A leucine on a helix of the target, flanked by small residues on one side and acidic ones on the other, lay at the heart of the site studied here. The target was a type II toxin-antitoxin system RelE/ParE family toxin from Selenomonas, and the binder a minibinder of 89 residues. All structures and outcomes were computed, and none was measured by assay.

Target sequence: MSYQILRTAKADEQLRDIVLYRAEVTGRADAALALLDRLEEEITRLADFPESGTRPRYAALRARGYRILIVEKYLVFYKVDKERGTVIIHAIIDARGDYLNLL

Starting binder: DEEEEVDEEMDDILVELIEVIAKFLKGRNPSYWDEAKSIAKRLMKVGGDPDSYKDAIKAYVREEAKKSGISAFRILIMFLLILIEVARQ

Modelled complex:
């Protein structure tokens, strides 16, 4: 059974900012588009494999029900709502940053 | 008026650009990418305050998303990417 993928407004804003930043630092819109394609492709796979992400090392995040999908240097934080059959993308964050403040 | 004529020209260019963006996203044909850049250059020549078009852009993107089946998010991101690319040239 395929889950529905939903993204929060916050996750969408983070994804937009990540993609636009890639365009800024590379000077290449094709590189930014490729990053968007890669992130969305991997997120879409969660529809069929909702529990494929890892559990966070921090107990507080695990207790909140987060799972993490790792794509290149980015962490996709999500929760699985089995009752509704949905995967909810809560945040997409650069792994090298202080992402605890962004959740 | 002069301001009204600029608004009408701007709206036509925005609709044209958003339609071509959807075509590009559908098949990834490089010719549509080149066409989108050309249209974006025309948009930059007309001028005007980008903030004044914000709501119009959102509306046109939503209409195109409904028509094409491509997410409004992807169309809007592509719109911004093209503007960034053209502005750097």
């Amino acid at each position: 059974m395929s889950y529905q993928i939903l993204r929060t407004a916050k996750a969408d804003e983070q994804l937009r900012d990540i993609v636009l930043y890639r365009a800024e630092v590379t000077g290449r819109a094709d590189a930014a588009l490729a990053l968007l394609d890669r992130l969305e492709e991997e997120i879409t796979r969660l529809a069929d494999f909702p529990e494929s992400g890892t559990r966070p090392r921090y107990a507080a995040l695990r207790a909140r029900g987060y799972r993490i999908l790792i794509v290149e240097k980015y962490l996709v934080f999500y929760k699985v709502d089995k009752e509704r059959g949905t995967v909810i993308i809560h945040a997409i964050i650069d792994a090298r940053g202080d992402y605890l403040n962004l959740l | 008026d002069e301001e009204e004529e600029v608004d009408e020209e701007m709206d036509d260019i925005l609709v044209e650009l958003i339609e071509v963006i959807a075509k590009f996203l559908k098949g990834r044909n490089p010719s549509y990418w080149d066409e989108a850049k050309s249209i974006a250059k025309r948009l930059m020549k007309v001028g005007g305050d980008p903030d004044s078009y914000k709501d119009a852009i959102k509306a046109y993107v939503r209409e195109e998303a409904k028509k094409s089946g491509i997410s409004a998010f992807r169309i809007l991101i592509m719109f911004l990417l093209i503007l960034i690319e053209v502005a750097r040239q």

The binder initially laid its fourth helix along the target, while its Phe24, Arg28 and Met78 surrounded that leucine, Leu33. Each mutant was made from the template, the best design so far, and compared with it.

Adding p.Arg28Gln to the binder was predicted to weaken binding. The loop arginine had rested on target Leu33 and formed a salt bridge with target Asp37. Glutamine, shorter and uncharged, made no steady contact, which probably explained the loss.

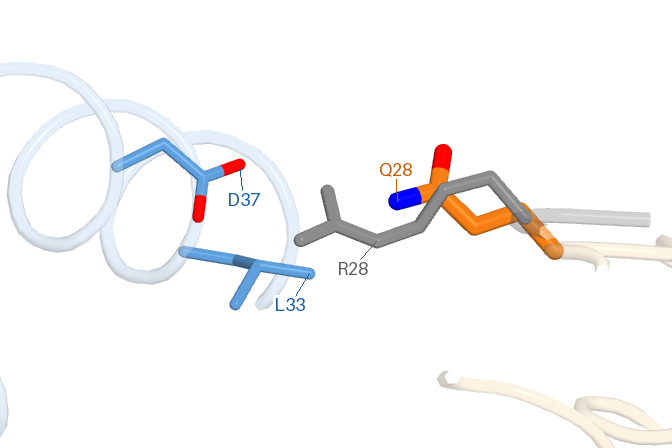
Replacement p.Arg28Gln near target Leu33 and Asp37, with the old side chain gray, the new one orange and the target's residues blue. In every panel, a dashed line is a polar contact in that particular model; the discussion ignores those that don't recur across predictions.

The binder was next altered by p.Arg74Lys and p.Arg88Glu, and its modelled grip loosened. On the fourth helix, Lys74 preserved the salt bridges to target Asp37 and Glu40 and also touched Leu36. Glu88 gave up arginine's contacts with target Glu24 and Gly27, including a hydrogen bond to the Glu24 backbone. An acid near Glu24 may have been unfavorable, but neither replacement was tested alone.

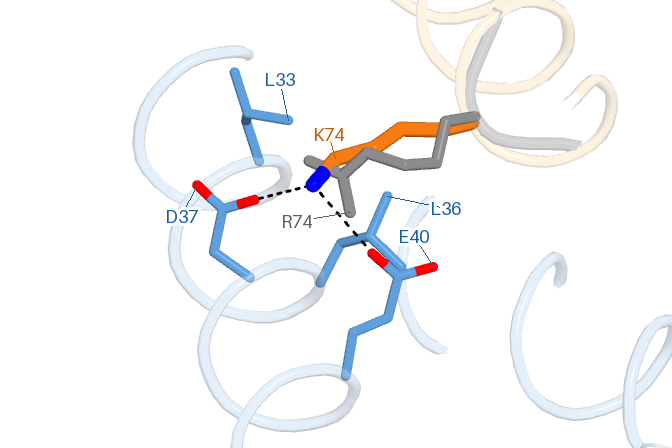
Replacement p.Arg74Lys with target Leu33, Leu36, Asp37 and Glu40.

Introducing p.Leu76His raised predicted affinity greatly. Neither residue at this fourth-helix position touched the target steadily, so the contacts offered no explanation. This mutant became the template.

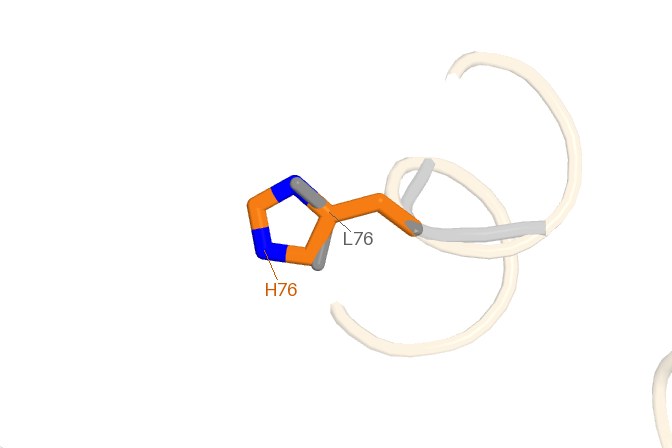
Replacement p.Leu76His, with no target residue close enough to draw.

The computed outcome for p.Leu81Ile with p.Ala87Arg, both in the fourth helix, was a gain. Leu81 had lain against target Val19, Leu20 and Ala32, whereas Ile81 met Ala23, Ala29, Ala32 and Leu33. Position 87 made no steady contact either way. Binder Trp33, Ile77 and Ile84 gained packing, although Arg74 lost its bridge to target Asp37. The beta-branched isoleucine may have fitted the shallow, alanine-rich surface better, but the credit could not be divided. Both replacements joined the template.

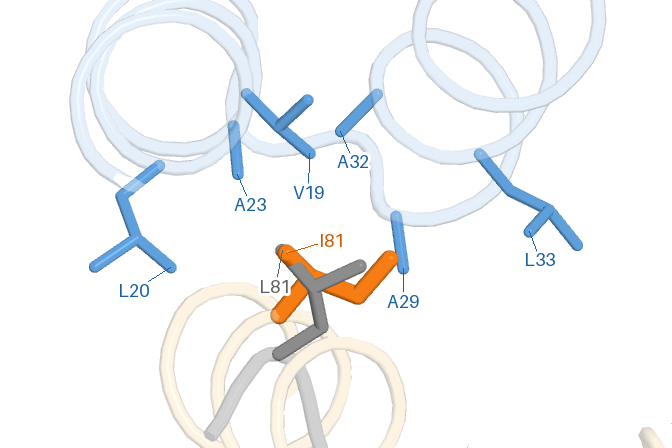
Replacement p.Leu81Ile with target Val19, Leu20, Ala23, Ala29, Ala32 and Leu33.

Adding p.Phe24Tyr and p.Glu85Asp was expected to make binding weaker. Tyr24, in the first helix, only grazed target Leu33, on which phenylalanine had rested. Asp85, in the fourth, still touched target Ala29 but lost glutamate's hydrogen bond to that backbone and its contact with Gly27. Either the added hydroxyl or the shortened acid could have been responsible, and new salt bridges elsewhere did not compensate.

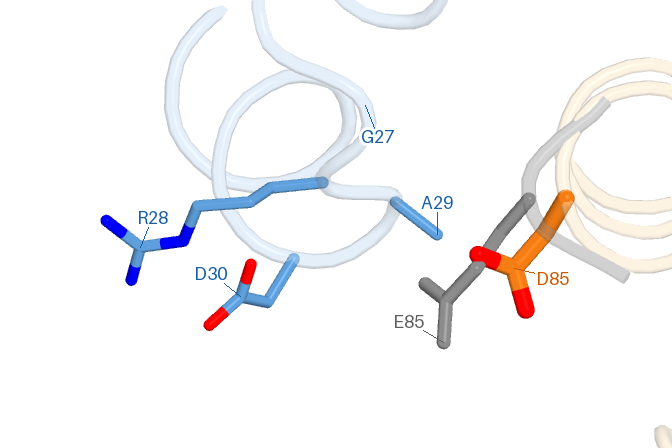
Replacement p.Glu85Asp with target Gly27, Arg28, Ala29 and Asp30.

With p.Ala56Ser and p.Leu80Arg, the modelled grip stayed much as it was. Position 56, in the third helix, had no steady target contact. Arg80, in the fourth, leaned on target Leu20 as leucine had, presumably through its aliphatic stem, but brought a like charge near target Arg16. The template was retained.

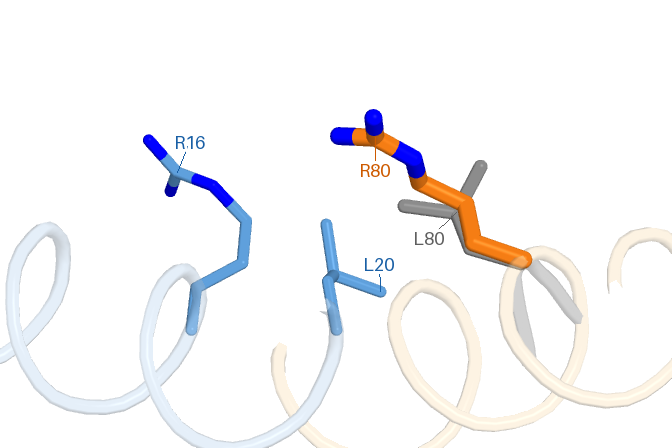
Replacement p.Leu80Arg with target Arg16 and Leu20.

Combining p.Arg28Ala with p.Arg88Tyr lowered predicted affinity sharply. Ala28 could not bridge to target Asp37, Tyr88 lost arginine's contact with target Gly27, and binder Trp33 and Ile81 both left target Leu33. The earlier glutamine mutant made position 28 a likely contributor, although its share was unknown.

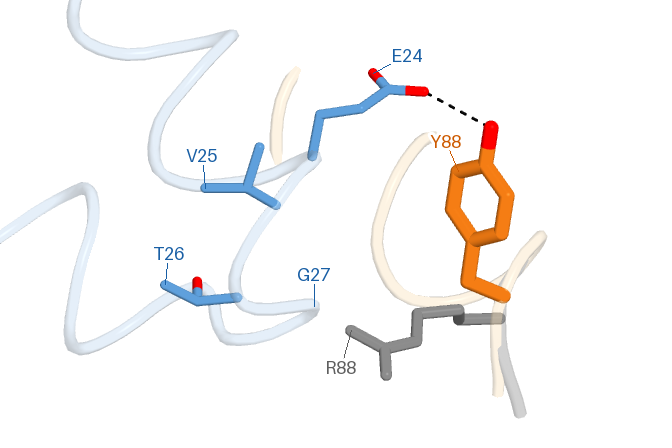
Replacement p.Arg88Tyr with target Glu24, Val25, Thr26 and Gly27.

For p.Ile77Thr, the computed result was essentially a draw. Isoleucine, on the fourth helix, had packed against target Arg16, Val19 and Leu36. Threonine, also beta-branched, kept the two hydrophobic partners and hydrogen-bonded to Arg16, perhaps offsetting its smaller nonpolar surface. It was not carried forward.

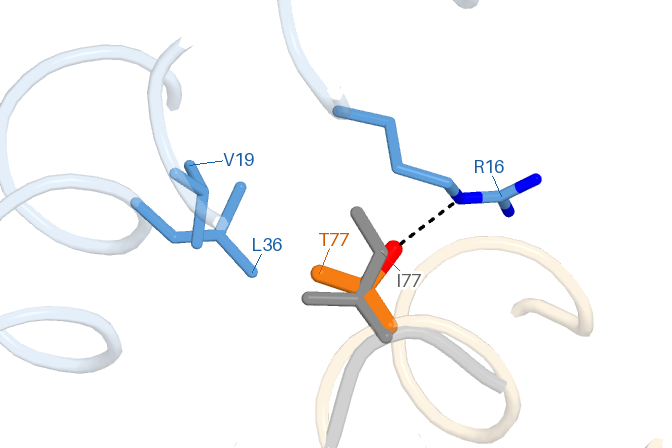
Replacement p.Ile77Thr with target Arg16, Val19 and Leu36.

Adding p.Leu80Val and p.Ile84Val was predicted to make little difference. Val80 still reached target Leu20, but Val84 lost isoleucine's hold on Leu20, Ala23 and Glu24. Binder Leu25 and Arg28 settled onto target Leu33 as Trp33 withdrew, possibly compensating. The template was unchanged.

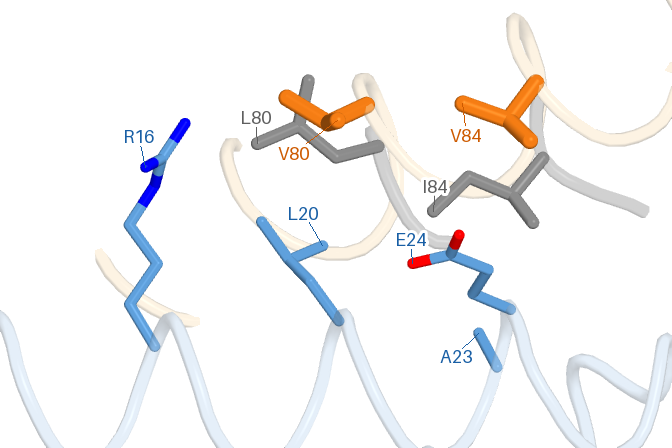
Replacements p.Ile84Val and p.Leu80Val with target Arg16, Leu20, Ala23 and Glu24.

The binder was then altered by p.Gly47Gln, which left its modelled grip about the same. This loop position had no steady target contact before or after, and the glycine was kept.

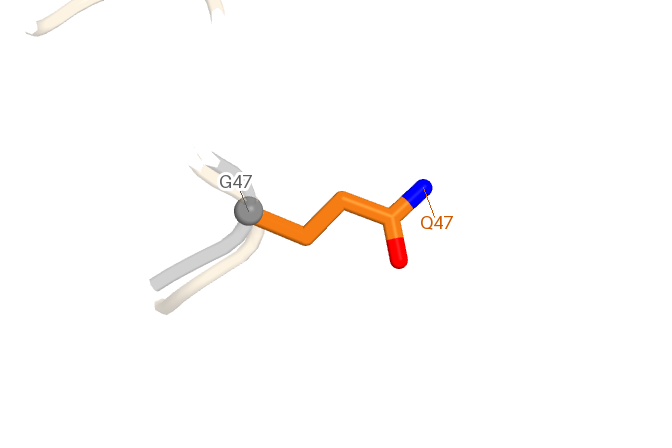
Replacement p.Gly47Gln, with no target residue near enough to be shown.

Together, p.Arg62Glu and p.Arg88Leu kept predicted affinity roughly level. The charge reversal in the third helix involved no steady target contact. Leu88 packed on target Glu24 where arginine had touched Gly27, suggesting that a positive charge was dispensable there. Neither replacement was adopted.

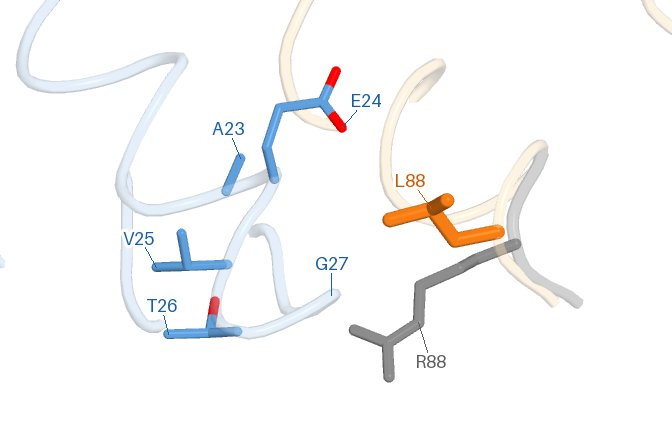
Replacement p.Arg88Leu with target Ala23, Glu24, Val25, Thr26 and Gly27.

The computed outcome for p.Leu80Lys was neither gain nor loss. Like leucine, arginine and valine, lysine lay against target Leu20, which seemed to require only some aliphatic surface. The template kept its leucine.

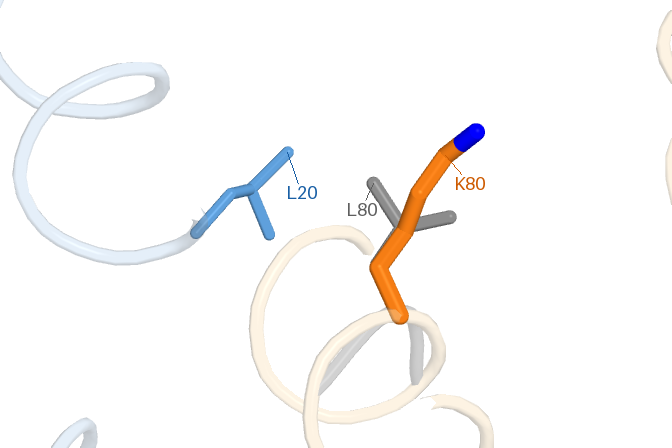
Replacement p.Leu80Lys with target Leu20.

Adding p.Glu85Phe was expected to leave binding about as tight. The ring gave up the hydrogen bond to the backbone of target Ala29 but spread across target Ala23, Gly27, Arg28 and Ala29. Broader packing may have repaid the lost polar contact, and the template stood.

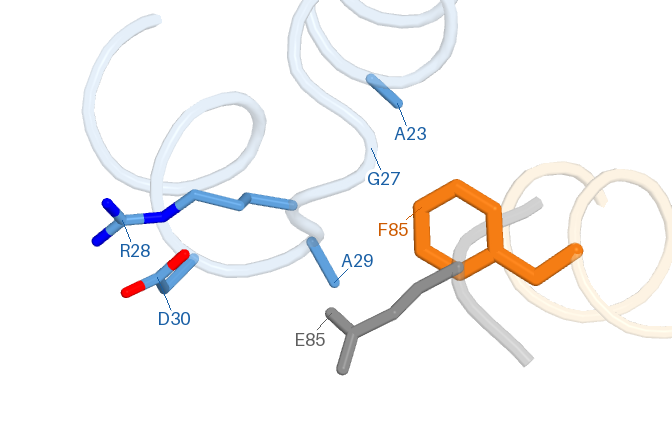
Replacement p.Glu85Phe with target Ala23, Gly27, Arg28, Ala29 and Asp30.

When the binder received p.Arg28His, its modelled grip slackened. Histidine, shorter and mostly neutral, lost the bridge to target Asp37 and found no other steady partner. Binder Arg74 took up Asp37, evidently without making good the loss.

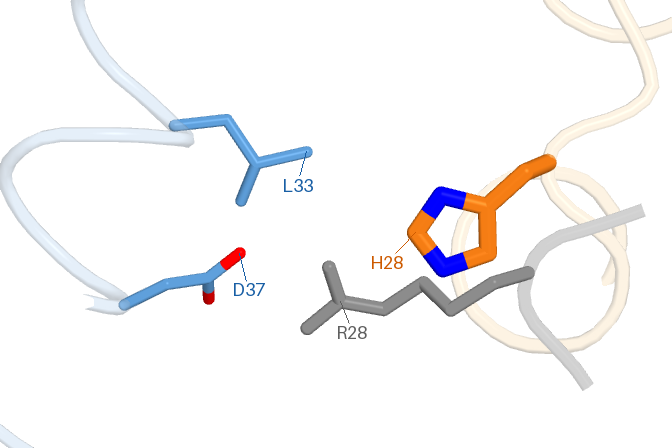
Replacement p.Arg28His with target Leu33 and Asp37.

Introducing p.Arg28Lys reduced predicted affinity. Lysine preserved the salt bridge to target Asp37, so charge alone appeared insufficient, and arginine's reach or its flat guanidinium group may have mattered. Binder Trp33 also left target Asp30 and Leu33, but it had done so in mutants with no predicted loss.

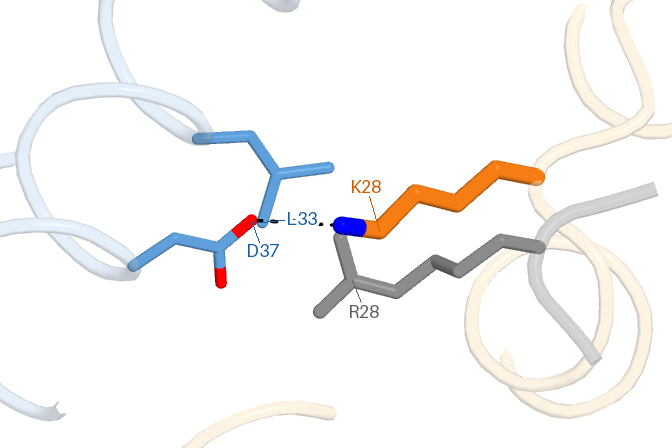
Replacement p.Arg28Lys with target Leu33 and Asp37.

The computed result for p.Leu80Ile with p.Ile81Leu was a loss. Ile80 maintained the contact with target Leu20. Leu81 touched target Leu20, Ala32 and Leu33 but relinquished Ala23 and Ala29. Because position 80 had tolerated varied side chains, the return to leucine at 81 was the likelier cause, though it was not isolated.

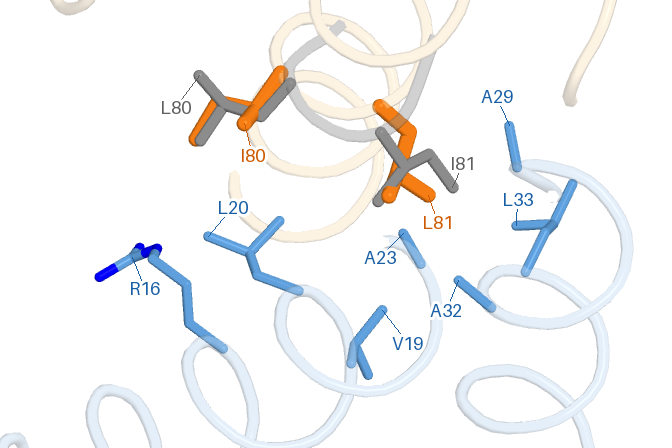
Replacements p.Ile81Leu and p.Leu80Ile with target Arg16, Val19, Leu20, Ala23, Ala29, Ala32 and Leu33.

Adding p.Arg28Tyr was predicted to make binding weaker. Tyrosine packed on target Leu33 and hydrogen-bonded to Asp37, but this neutral pairing apparently could not substitute for arginine's salt bridge.

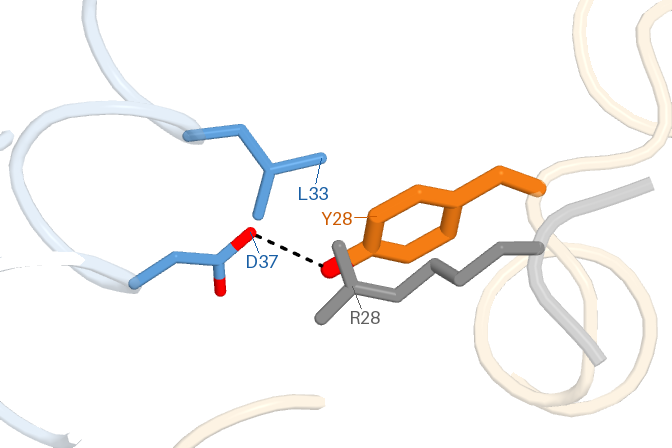
Replacement p.Arg28Tyr with target Leu33 and Asp37.

The best design overall therefore carried p.Leu76His, p.Leu81Ile and p.Ala87Arg. It was predicted to bind far better than the starting binder, with a confidently modelled interface.

Final binder: DEEEEVDEEMDDILVELIEVIAKFLKGRNPSYWDEAKSIAKRLMKVGGDPDSYKDAIKAYVREEAKKSGISAFRIHIMFLIILIEVRRQ

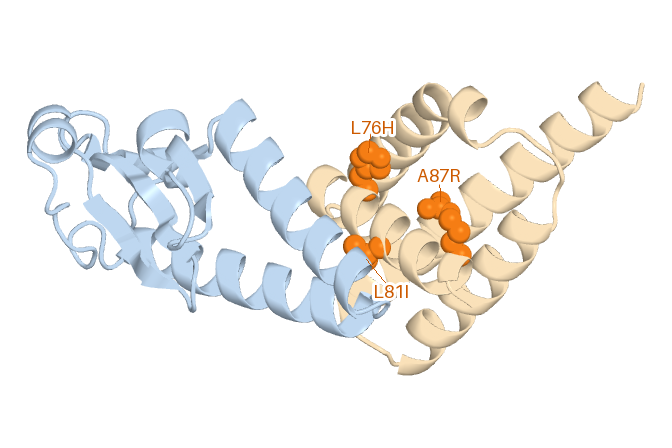
The whole final complex, with the target pale blue, the binder pale orange and the side chains that differ from the start as orange spheres.

Taken together, the predictions favored a nonpolar face against the target's helices, bordered by positive charge opposite its acids. Binder Phe24, Trp33, Met78 and Ile81 enclosed target Leu33, with isoleucine apparently preferable to leucine for reaching the neighboring alanines. Binder Phe73 covered target Asp12, Leu15 and Arg16, although it was never varied. Arginine at binder position 28, facing target Asp37, was the clearest preference, and binder Arg74 paired with target Glu40. Histidine was strongly favored over leucine at binder position 76, for reasons the contacts did not reveal.

Elsewhere the models allowed more latitude in the binder: isoleucine or threonine at 77, various side chains with aliphatic surface at 80, isoleucine or valine at 84, glutamate or phenylalanine at 85, and arginine or leucine at 88. They argued against every replacement tried for binder Arg28, even lysine. Tyr24, Lys74, Asp85, Glu88 and Tyr88 in the binder warranted more tentative caution, since each appeared only in a double mutant predicted to bind more weakly.